# Pairing a minibinder with a strand of 6-carboxy-5,6,7,8-tetrahydropterin synthase

A loop tyrosine is the landmark of this site on 6-carboxy-5,6,7,8-tetrahydropterin synthase from Pseudobdellovibrionaceae. It lies near the start of a helix and beside a largely hydrophobic β-strand, offering both an aromatic face and a hydroxyl group.

Target sequence: MDNGSDPRCRRRNKHQMMIVLTYEFSSAHLYHQKTWSTQKNKEVFGKCYTEHGHGHNYKLQLEIEIGDAYPEPALAAIQKTVKPVISKIDHTHLNFDVPYFKDIIPTTENISLYLKDQVVLPAPYQLKLLRLFEMDSIFVELTI

Starting 65-residue minibinder: GIKLEVILRMNREIPSKKTGEIITVTLEMSSDGEVTEEEEKKLAKEVKKMYKILEKLMEKIEKKN

A model of the two together, with the target as the first chain:
Amino acid sequence: MDNGSDPRCRRRNKHQMMIVLTYEFSSAHLYHQKTWSTQKNKEVFGKCYTEHGHGHNYKLQLEIEIGDAYPEPALAAIQKTVKPVISKIDHTHLNFDVPYFKDIIPTTENISLYLKDQVVLPAPYQLKLLRLFEMDSIFVELTI
Amino acid sequence: GIKLEVILRMNREIPSKKTGEIITVTLEMSSDGEVTEEEEKKLAKEVKKMYKILEKLMEKIEKKN
């Protein structure tokens, strides 16, 4: 029987150290299916359809498990990996400047999936949660 | 540009012997902006202090549990 009730073992064996990184960046996007008429695009996307697109101030939260010990230089290594991913989309028009979004509509859901795919953390750190805010009250959350 | 906030979160769990519910003790500290390797060395010392505080807290909780 695994004796998790031993206070000494429980305290020493728990991997309860998390780093939460919150990045703010800005990107423009357009909700537009190129193969549809203007009328159909307006019917499907409604308020999110514009011919010119519009910008958002996104907030990205990453919850990263790093374990009970604080191995140097965990935070510096993680930042070095993550910042370039965000830099590629910050101050861009997603539809035109990011090849992934040439044929994929950059909804908040699709942007979150893109970011999840692009953020590759150095071992042994594990991404446990990704949350992308389009607005403080509107977000997508991916549990990993 | 790109703004960054960093939160370091430390958790410990202990089951309550009275109710069986999980007691979670959480300590957090935060930093604004990117953290250099030199700054991280200082942060690591603060993390060790927080671990000591957390362990003392867990001992008190365990004695009363």

At the outset, the binder's first strand pairs with target residues Gln16 to Glu24, while its helix meets that tyrosine, Tyr70. All structures and binding outcomes here are computer predictions, with nothing measured. Each round makes substitutions in the parent sequence, meaning the best binder so far.

## Round 1: Asn11Ile, Pro15Leu and Glu55Leu

On the binder's first strand, Asn11 pairs with the backbone of target Gln16, and Pro15 has no regular partner. In its helix, Glu55 grazes target Arg11. Predicted binding is much weaker with these substitutions, and no reliable complex emerges. The lost side chains had little contact with the target, so the cause is unclear.

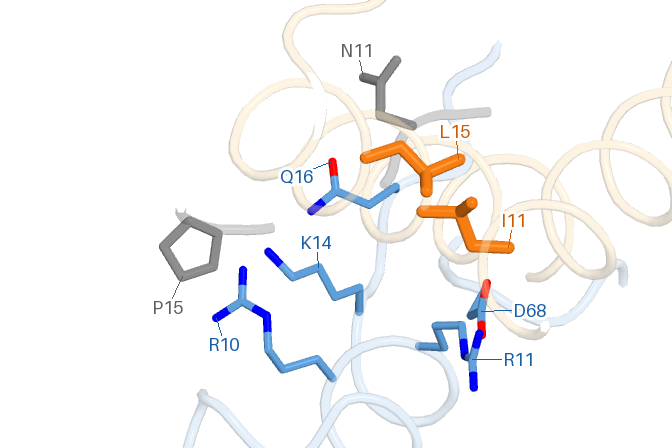
Asn11Ile and Pro15Leu overlaid on the parent pose, with old side chains gray, new ones orange, and target residues including Arg11, Lys14 and Gln16 blue. Throughout, dashed lines are the polar contacts of just the one model drawn; the description keeps to bonds found in a majority of the models.

## Round 2: Glu34Asp

Glu34, on the binder's second strand, forms a salt bridge with target Lys83. Shortening it weakens predicted binding and leaves the binder's placement uncertain. Aspartate keeps the charge but has one less methylene, so it may struggle to reach the lysine.

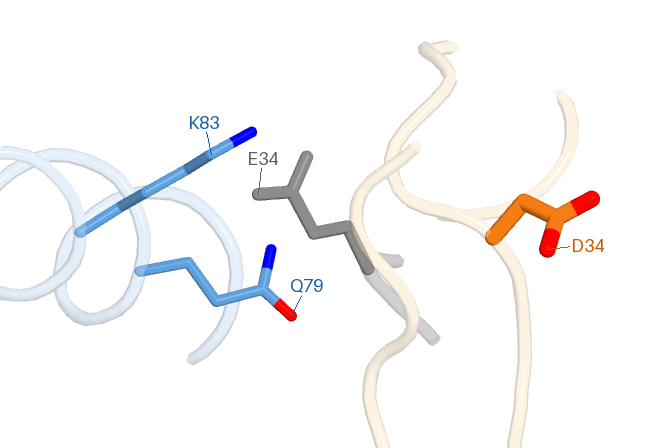
Glu34Asp overlaid on the parent pose, beside target Gln79 and Lys83.

## Round 3: Ile7Ala

Binder Ile7 hydrogen-bonds to target Val20, backbone to backbone. With alanine, predicted binding is essentially unchanged, and the parent sequence stays. The bond survives, while binder Arg9 gains a salt bridge to target Glu63 and binder Arg12 meets target His15. The main chain seems to do most of the work at position 7.

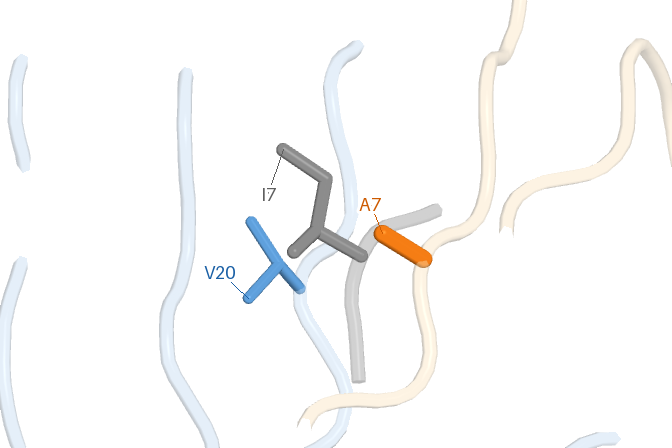
Ile7Ala opposite target Val20.

## Round 4: Val6Ala, Arg12His and Ile14Asn

Along the binder's first strand, Val6 rests against target Leu21 and Leu75, Arg12 brushes target Gln16, and Ile14 makes no lasting contact. The trio gives much weaker predicted binding, with no dependable docking. Losing valine's hydrophobic bulk is a plausible cause, though it cannot be separated from the other changes.

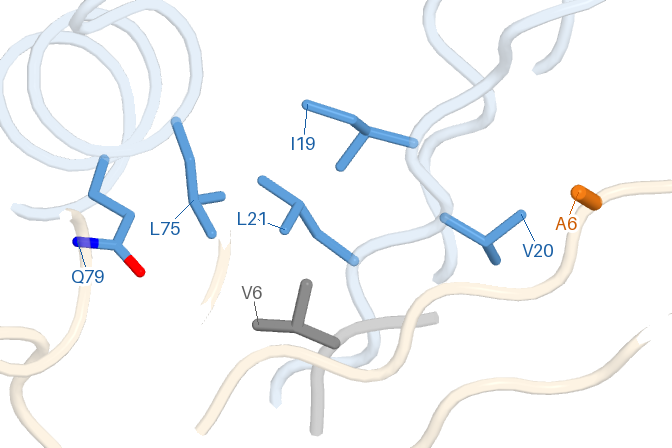
Val6Ala overlaid on the parent pose, near target Ile19, Leu21 and Leu75.

## Round 5: Arg9Ile

The backbone of binder Arg9 pairs with target Met18. Predicted binding is weaker with isoleucine, and the bound arrangement becomes doubtful. Isoleucine generally suits strands, so the loss may reflect arginine's reach and positive charge near target Glu63.

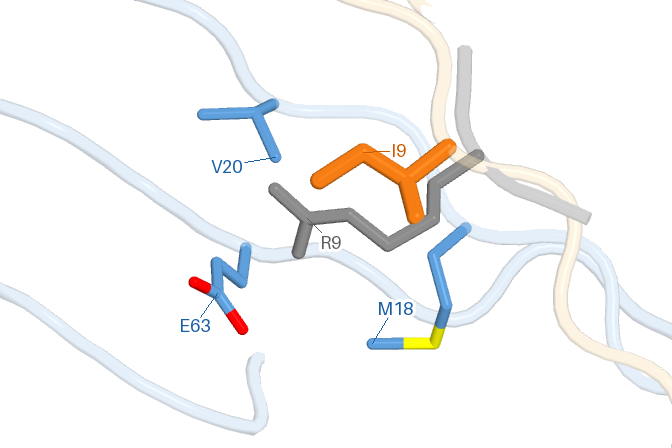
Arg9Ile with target Met18, Val20 and Glu63.

## Round 6: Glu40Phe

From the binder's helix, Glu40 hydrogen-bonds to target Tyr70 and the backbone of target Ala74, Leu75 and Ala76, and lies against target Pro73. Phenylalanine makes predicted binding much weaker, leaving no trustworthy pose. A helix's first turn has free backbone NH groups that welcome a carboxylate, and the likely problem is that a phenyl ring cannot cap them.

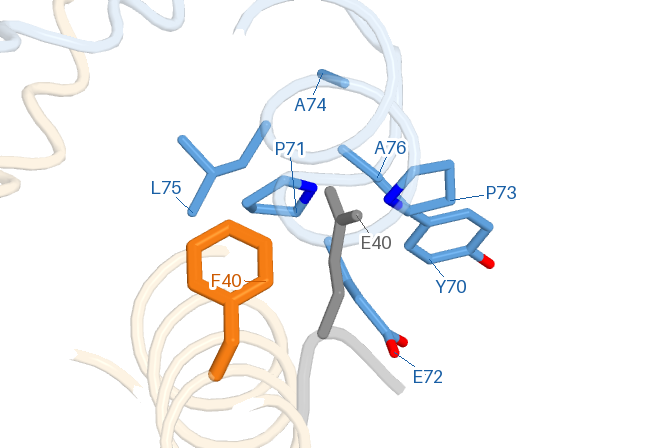
Glu40Phe beside the target stretch from Tyr70 to Ala76.

## Round 7: Gly1His, Ile2Ala and Leu4Phe

Binder Gly1 skims target Glu24, Asp90 and His91, and binder Ile2 sits against target Tyr23, Ile86, Ser87 and Asp90. Binder Leu4 contacts target Leu21, Tyr23 and Gln79. Predicted binding comes out about level, so the substitutions are not kept.

The binder shifts, with its His1 lightly touching the target strand, its Ala2 retaining target Tyr23, and its Phe4 meeting target Leu75. Binder Val47 gains target Pro71, while binder Leu8 loses target Ile19 and Tyr70. Gains and losses may roughly cancel.

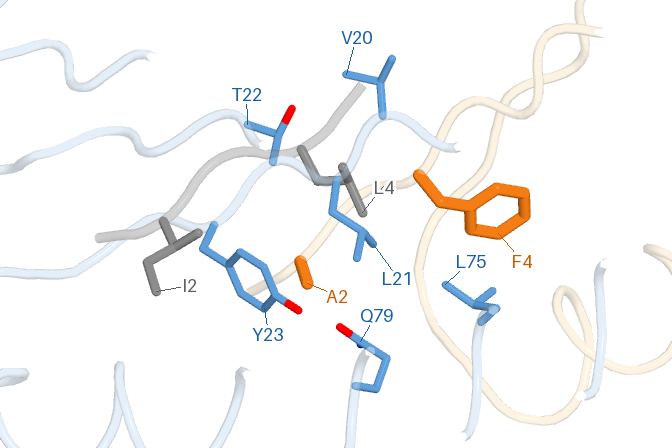
Ile2Ala and Leu4Phe near target Leu21, Tyr23 and Leu75, with the parent overlaid on the new pose.

## Round 8: Ile7His

Histidine now replaces binder Ile7, the backbone partner of target Val20. The result is weaker predicted binding, although the pairing persists and binder Arg12 picks up target His15. The contacts do not explain this. Since alanine is tolerated, a bulky polar ring may be more awkward here than a small side chain.

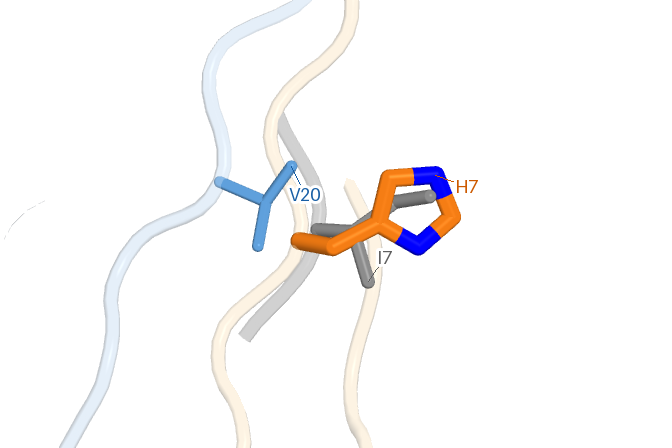
Ile7His opposite target Val20.

## Round 9: Val47Leu

Val47, in the binder's helix, leans on target Met17 and Tyr70. Predicted binding is stronger with leucine, and this variant becomes the parent sequence.

The pose moves, bringing binder Leu47 against target Pro71 and Leu75. The binder's Ile7 and Leu8 gain packing with target Val20 and Pro71 respectively, and its Arg9 bridges to target Glu63. Its Ile2, Leu4 and Leu8 give up target Ser87, Gln79 and Ile19 respectively. The longer side chain probably seats the whole binder more favorably.

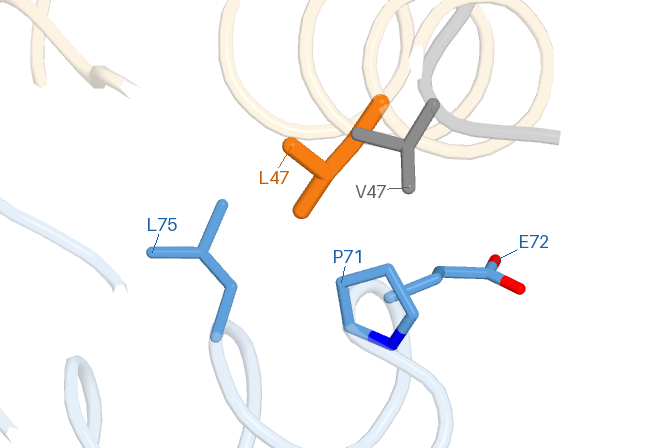
Val47Leu with target Pro71, Glu72 and Leu75, the previous parent overlaid on the new pose.

## Round 10: Leu4Gln, Asn11Glu and Lys48Glu

Binder Leu4 covers target Leu21 and Tyr23, binder Asn11 pairs with target Gln16, and binder Lys48 forms a salt bridge from the helix to target Glu72. Together the substitutions leave predicted binding much weaker and the placement unresolved. A polar amide on a hydrophobic patch and a charge reversal beside a glutamate could both contribute.

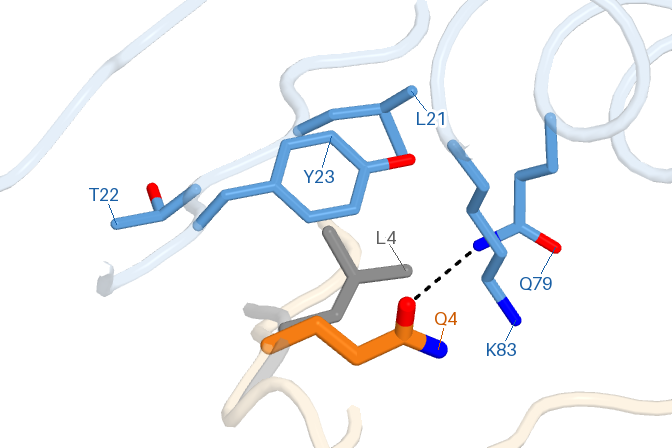
Leu4Gln near target Leu21, Tyr23 and Gln79.

## Round 11: Asn11Arg, Ala44Gly and Leu57Lys

Besides Asn11, opposite target Gln16, this round changes two binder helix residues: Ala44, which touches target Glu72, and Leu57, which has no consistent target contact. Predicted binding is far weaker, without a convincing complex. Glycine may loosen the helix and lysine may disturb the fold, but no substitution is isolated.

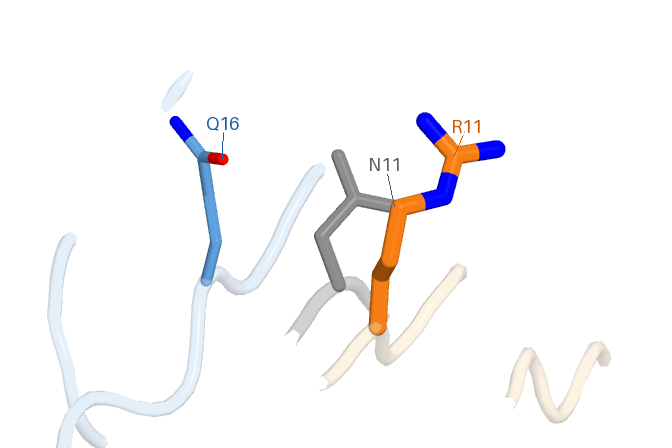
Asn11Arg opposite target Gln16.

## Round 12: Ile2His, Leu8Tyr and Ala44Lys

Binder Ile2 nestles against target Tyr23, Ile86 and Asp90, binder Leu8 against target Met17 and Pro71, and binder Ala44 against target Glu72. Much weaker predicted binding follows, and the new contacts cannot be assigned reliably. All three replacements are larger, so crowding is one possible reason.

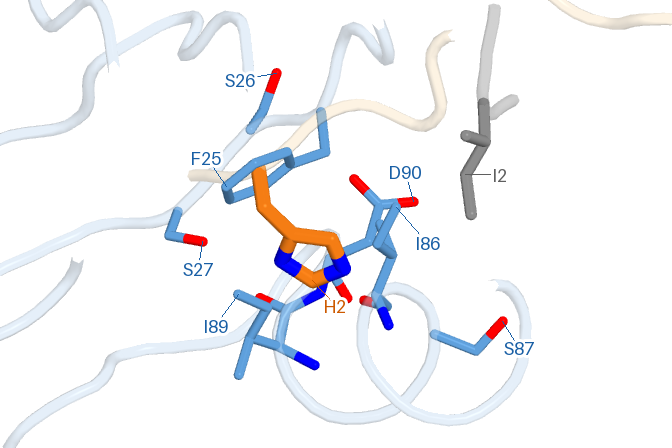
Ile2His overlaid on the parent pose, near target Phe25, Ile86 and Asp90.

## Round 13: Glu28Asp

Glu28, on the binder's second strand, has no persistent contact with the target. Predicted binding is much weaker with aspartate, which finds no partner either. The pose shifts: binder Leu8 trades target Pro71 for Ile19, binder Val35 loses target Tyr23 and Lys83, and binder Glu34 regains its bridge to that lysine. Aspartate's poorer fit in β-strands may alter the binder's sheet and affect the interface indirectly.

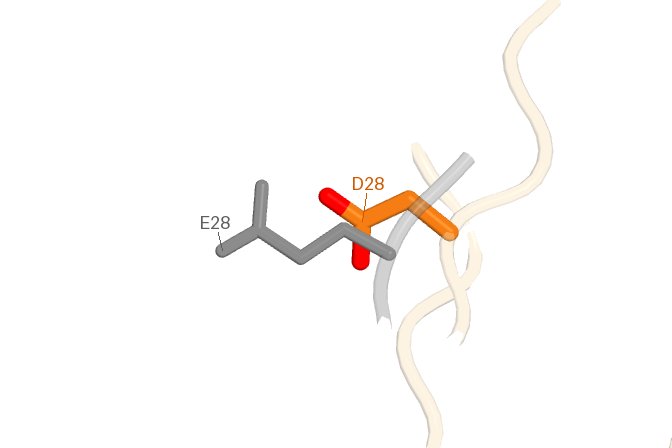
Glu28Asp, with no target residue near enough to draw.

## Round 14: Glu5Lys, Arg9Asn and Asn11Leu

The binder's Glu5, Arg9 and Asn11 pair with the backbones of target Thr22, Met18 and Gln16. The arginine also lies along that methionine and bridges to target Glu63. This combination greatly weakens predicted binding, and no clear docking remains. Losing the arginine is a reasonable suspect given round 5, though the other substitutions may share the blame.

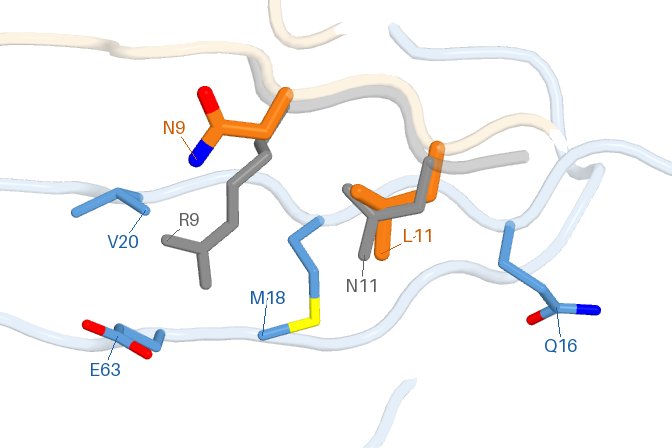
Arg9Asn and Asn11Leu with target Gln16, Met18 and Glu63.

## Round 15: Ala44Glu

In the binder's helix, Ala44 sits against target Glu72. Glutamate gives stronger predicted binding and joins the parent sequence. It makes only glancing contact with target Glu72, Leu75 and Ala76, while binder Glu40 loses contact with target Lys83. That explains little, although a negative charge near the start of the target helix could be favorable.

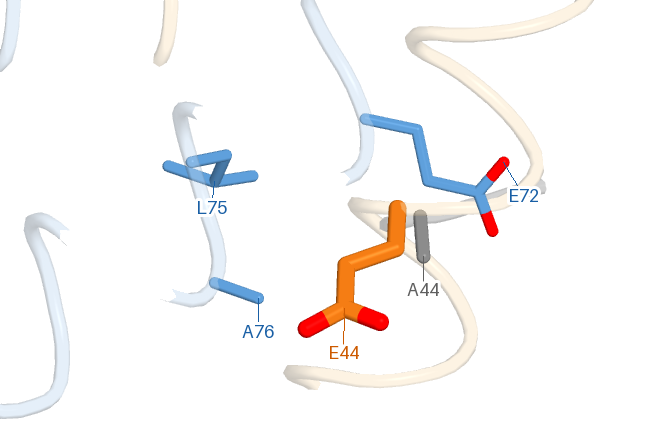
Ala44Glu near target Glu72, Leu75 and Ala76.

## Round 16: Asn11Thr

Binder Asn11 pairs with target Gln16 through its main chain. Threonine leaves predicted binding about where it was, so the parent sequence stands. The same hydrogen bonding remains, which probably explains the tolerance.

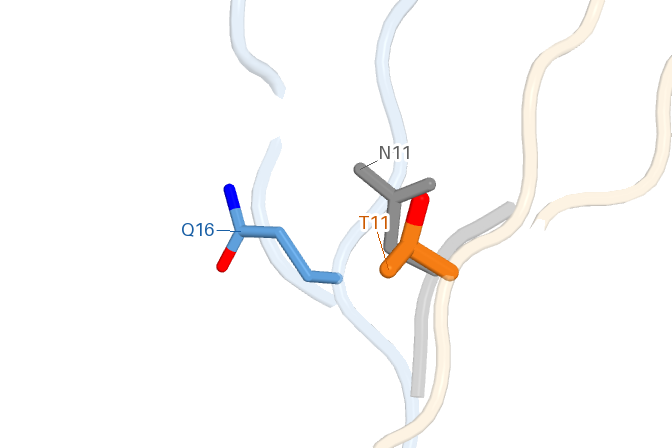
Asn11Thr opposite target Gln16.

## Round 17: Glu5Lys, Asn11Thr and Glu21Lys

The binder's Glu5 and Asn11 pair with target Thr22 and Gln16, while its Glu21, on the second strand, has no stable target partner. Predicted binding is stronger, and all three substitutions are kept.

Both backbone pairings persist and binder Lys21 finds no partner, so these contacts offer no explanation. Because Asn11Thr alone is neutral, the charge reversals probably contribute, perhaps through longer-range electrostatics. Neither can be credited individually.

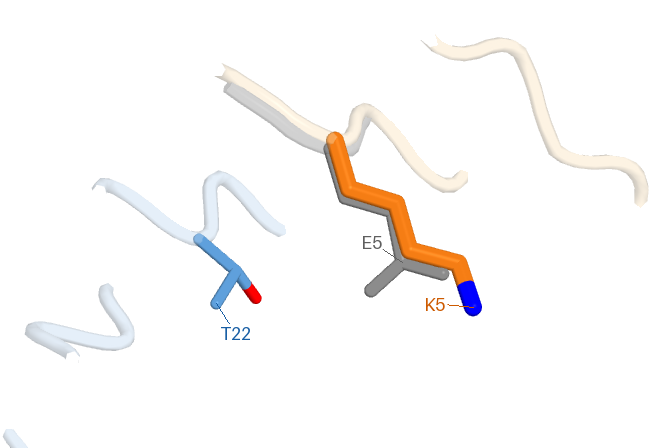
Glu5Lys opposite target Thr22.

## The resulting design

The best design carries Glu5Lys, Asn11Thr, Glu21Lys, Ala44Glu and Val47Leu. Its predicted binding is much stronger than the starting binder's, and its interface is modelled with confidence.

Final sequence: GIKLKVILRMTREIPSKKTGKIITVTLEMSSDGEVTEEEEKKLEKELKKMYKILEKLMEKIEKKN

In this complex, binder Glu44 hydrogen-bonds to target Tyr70 and the backbone of target Ala74, Leu75 and Ala76. It takes over that role from binder Glu40, which now rests against target Leu75, Ala76 and Gln79. The strand pairing also runs further than at the start, joining binder Glu13 to target Lys14.

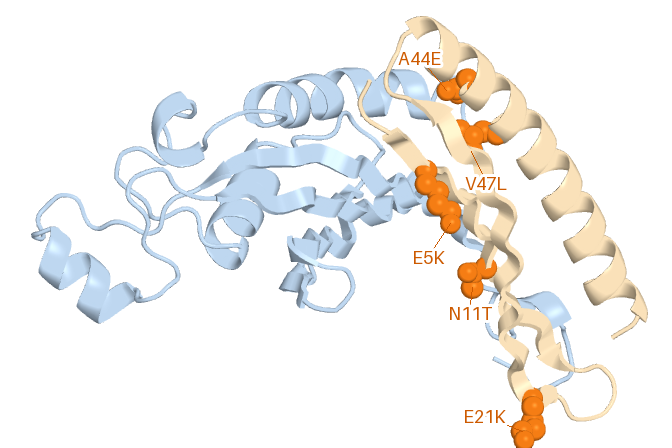
The final complex, with the target pale blue, the binder pale orange, and side chains that differ from the start as orange spheres.

## What this target wants from a binder

The predictions favor a binder strand that pairs with target Lys14 to Glu24 through positions 3, 5, 7, 9, 11 and 13. Side chains still matter along this backbone ladder. Arginine is favored at 9, within reach of target Glu63, while 7 accepts isoleucine or alanine and 11 accepts asparagine or threonine.

Hydrophobic side chains at binder positions 2, 4, 6, 8 and 10 cover target Met17, Ile19, Leu21, Tyr23 and Ile86, with some latitude near the binder's N-terminus. On the binder's helix, the favored arrangement has leucine at 47 against target Tyr70 and Leu75, and a glutamate capping the target helix, supplied by position 44 in the best design. That design also has Lys48 opposite target Glu72 and Tyr51 against target Met17 and Tyr70.

In the backgrounds tried, the predictions disfavor phenylalanine in place of the capping glutamate, histidine at 7, isoleucine at 9, and aspartate at 28 or 34. Shrinking binder Val6 or putting more polar residues at 2, 4 and 8 also looks risky, though that evidence comes only from combined substitutions.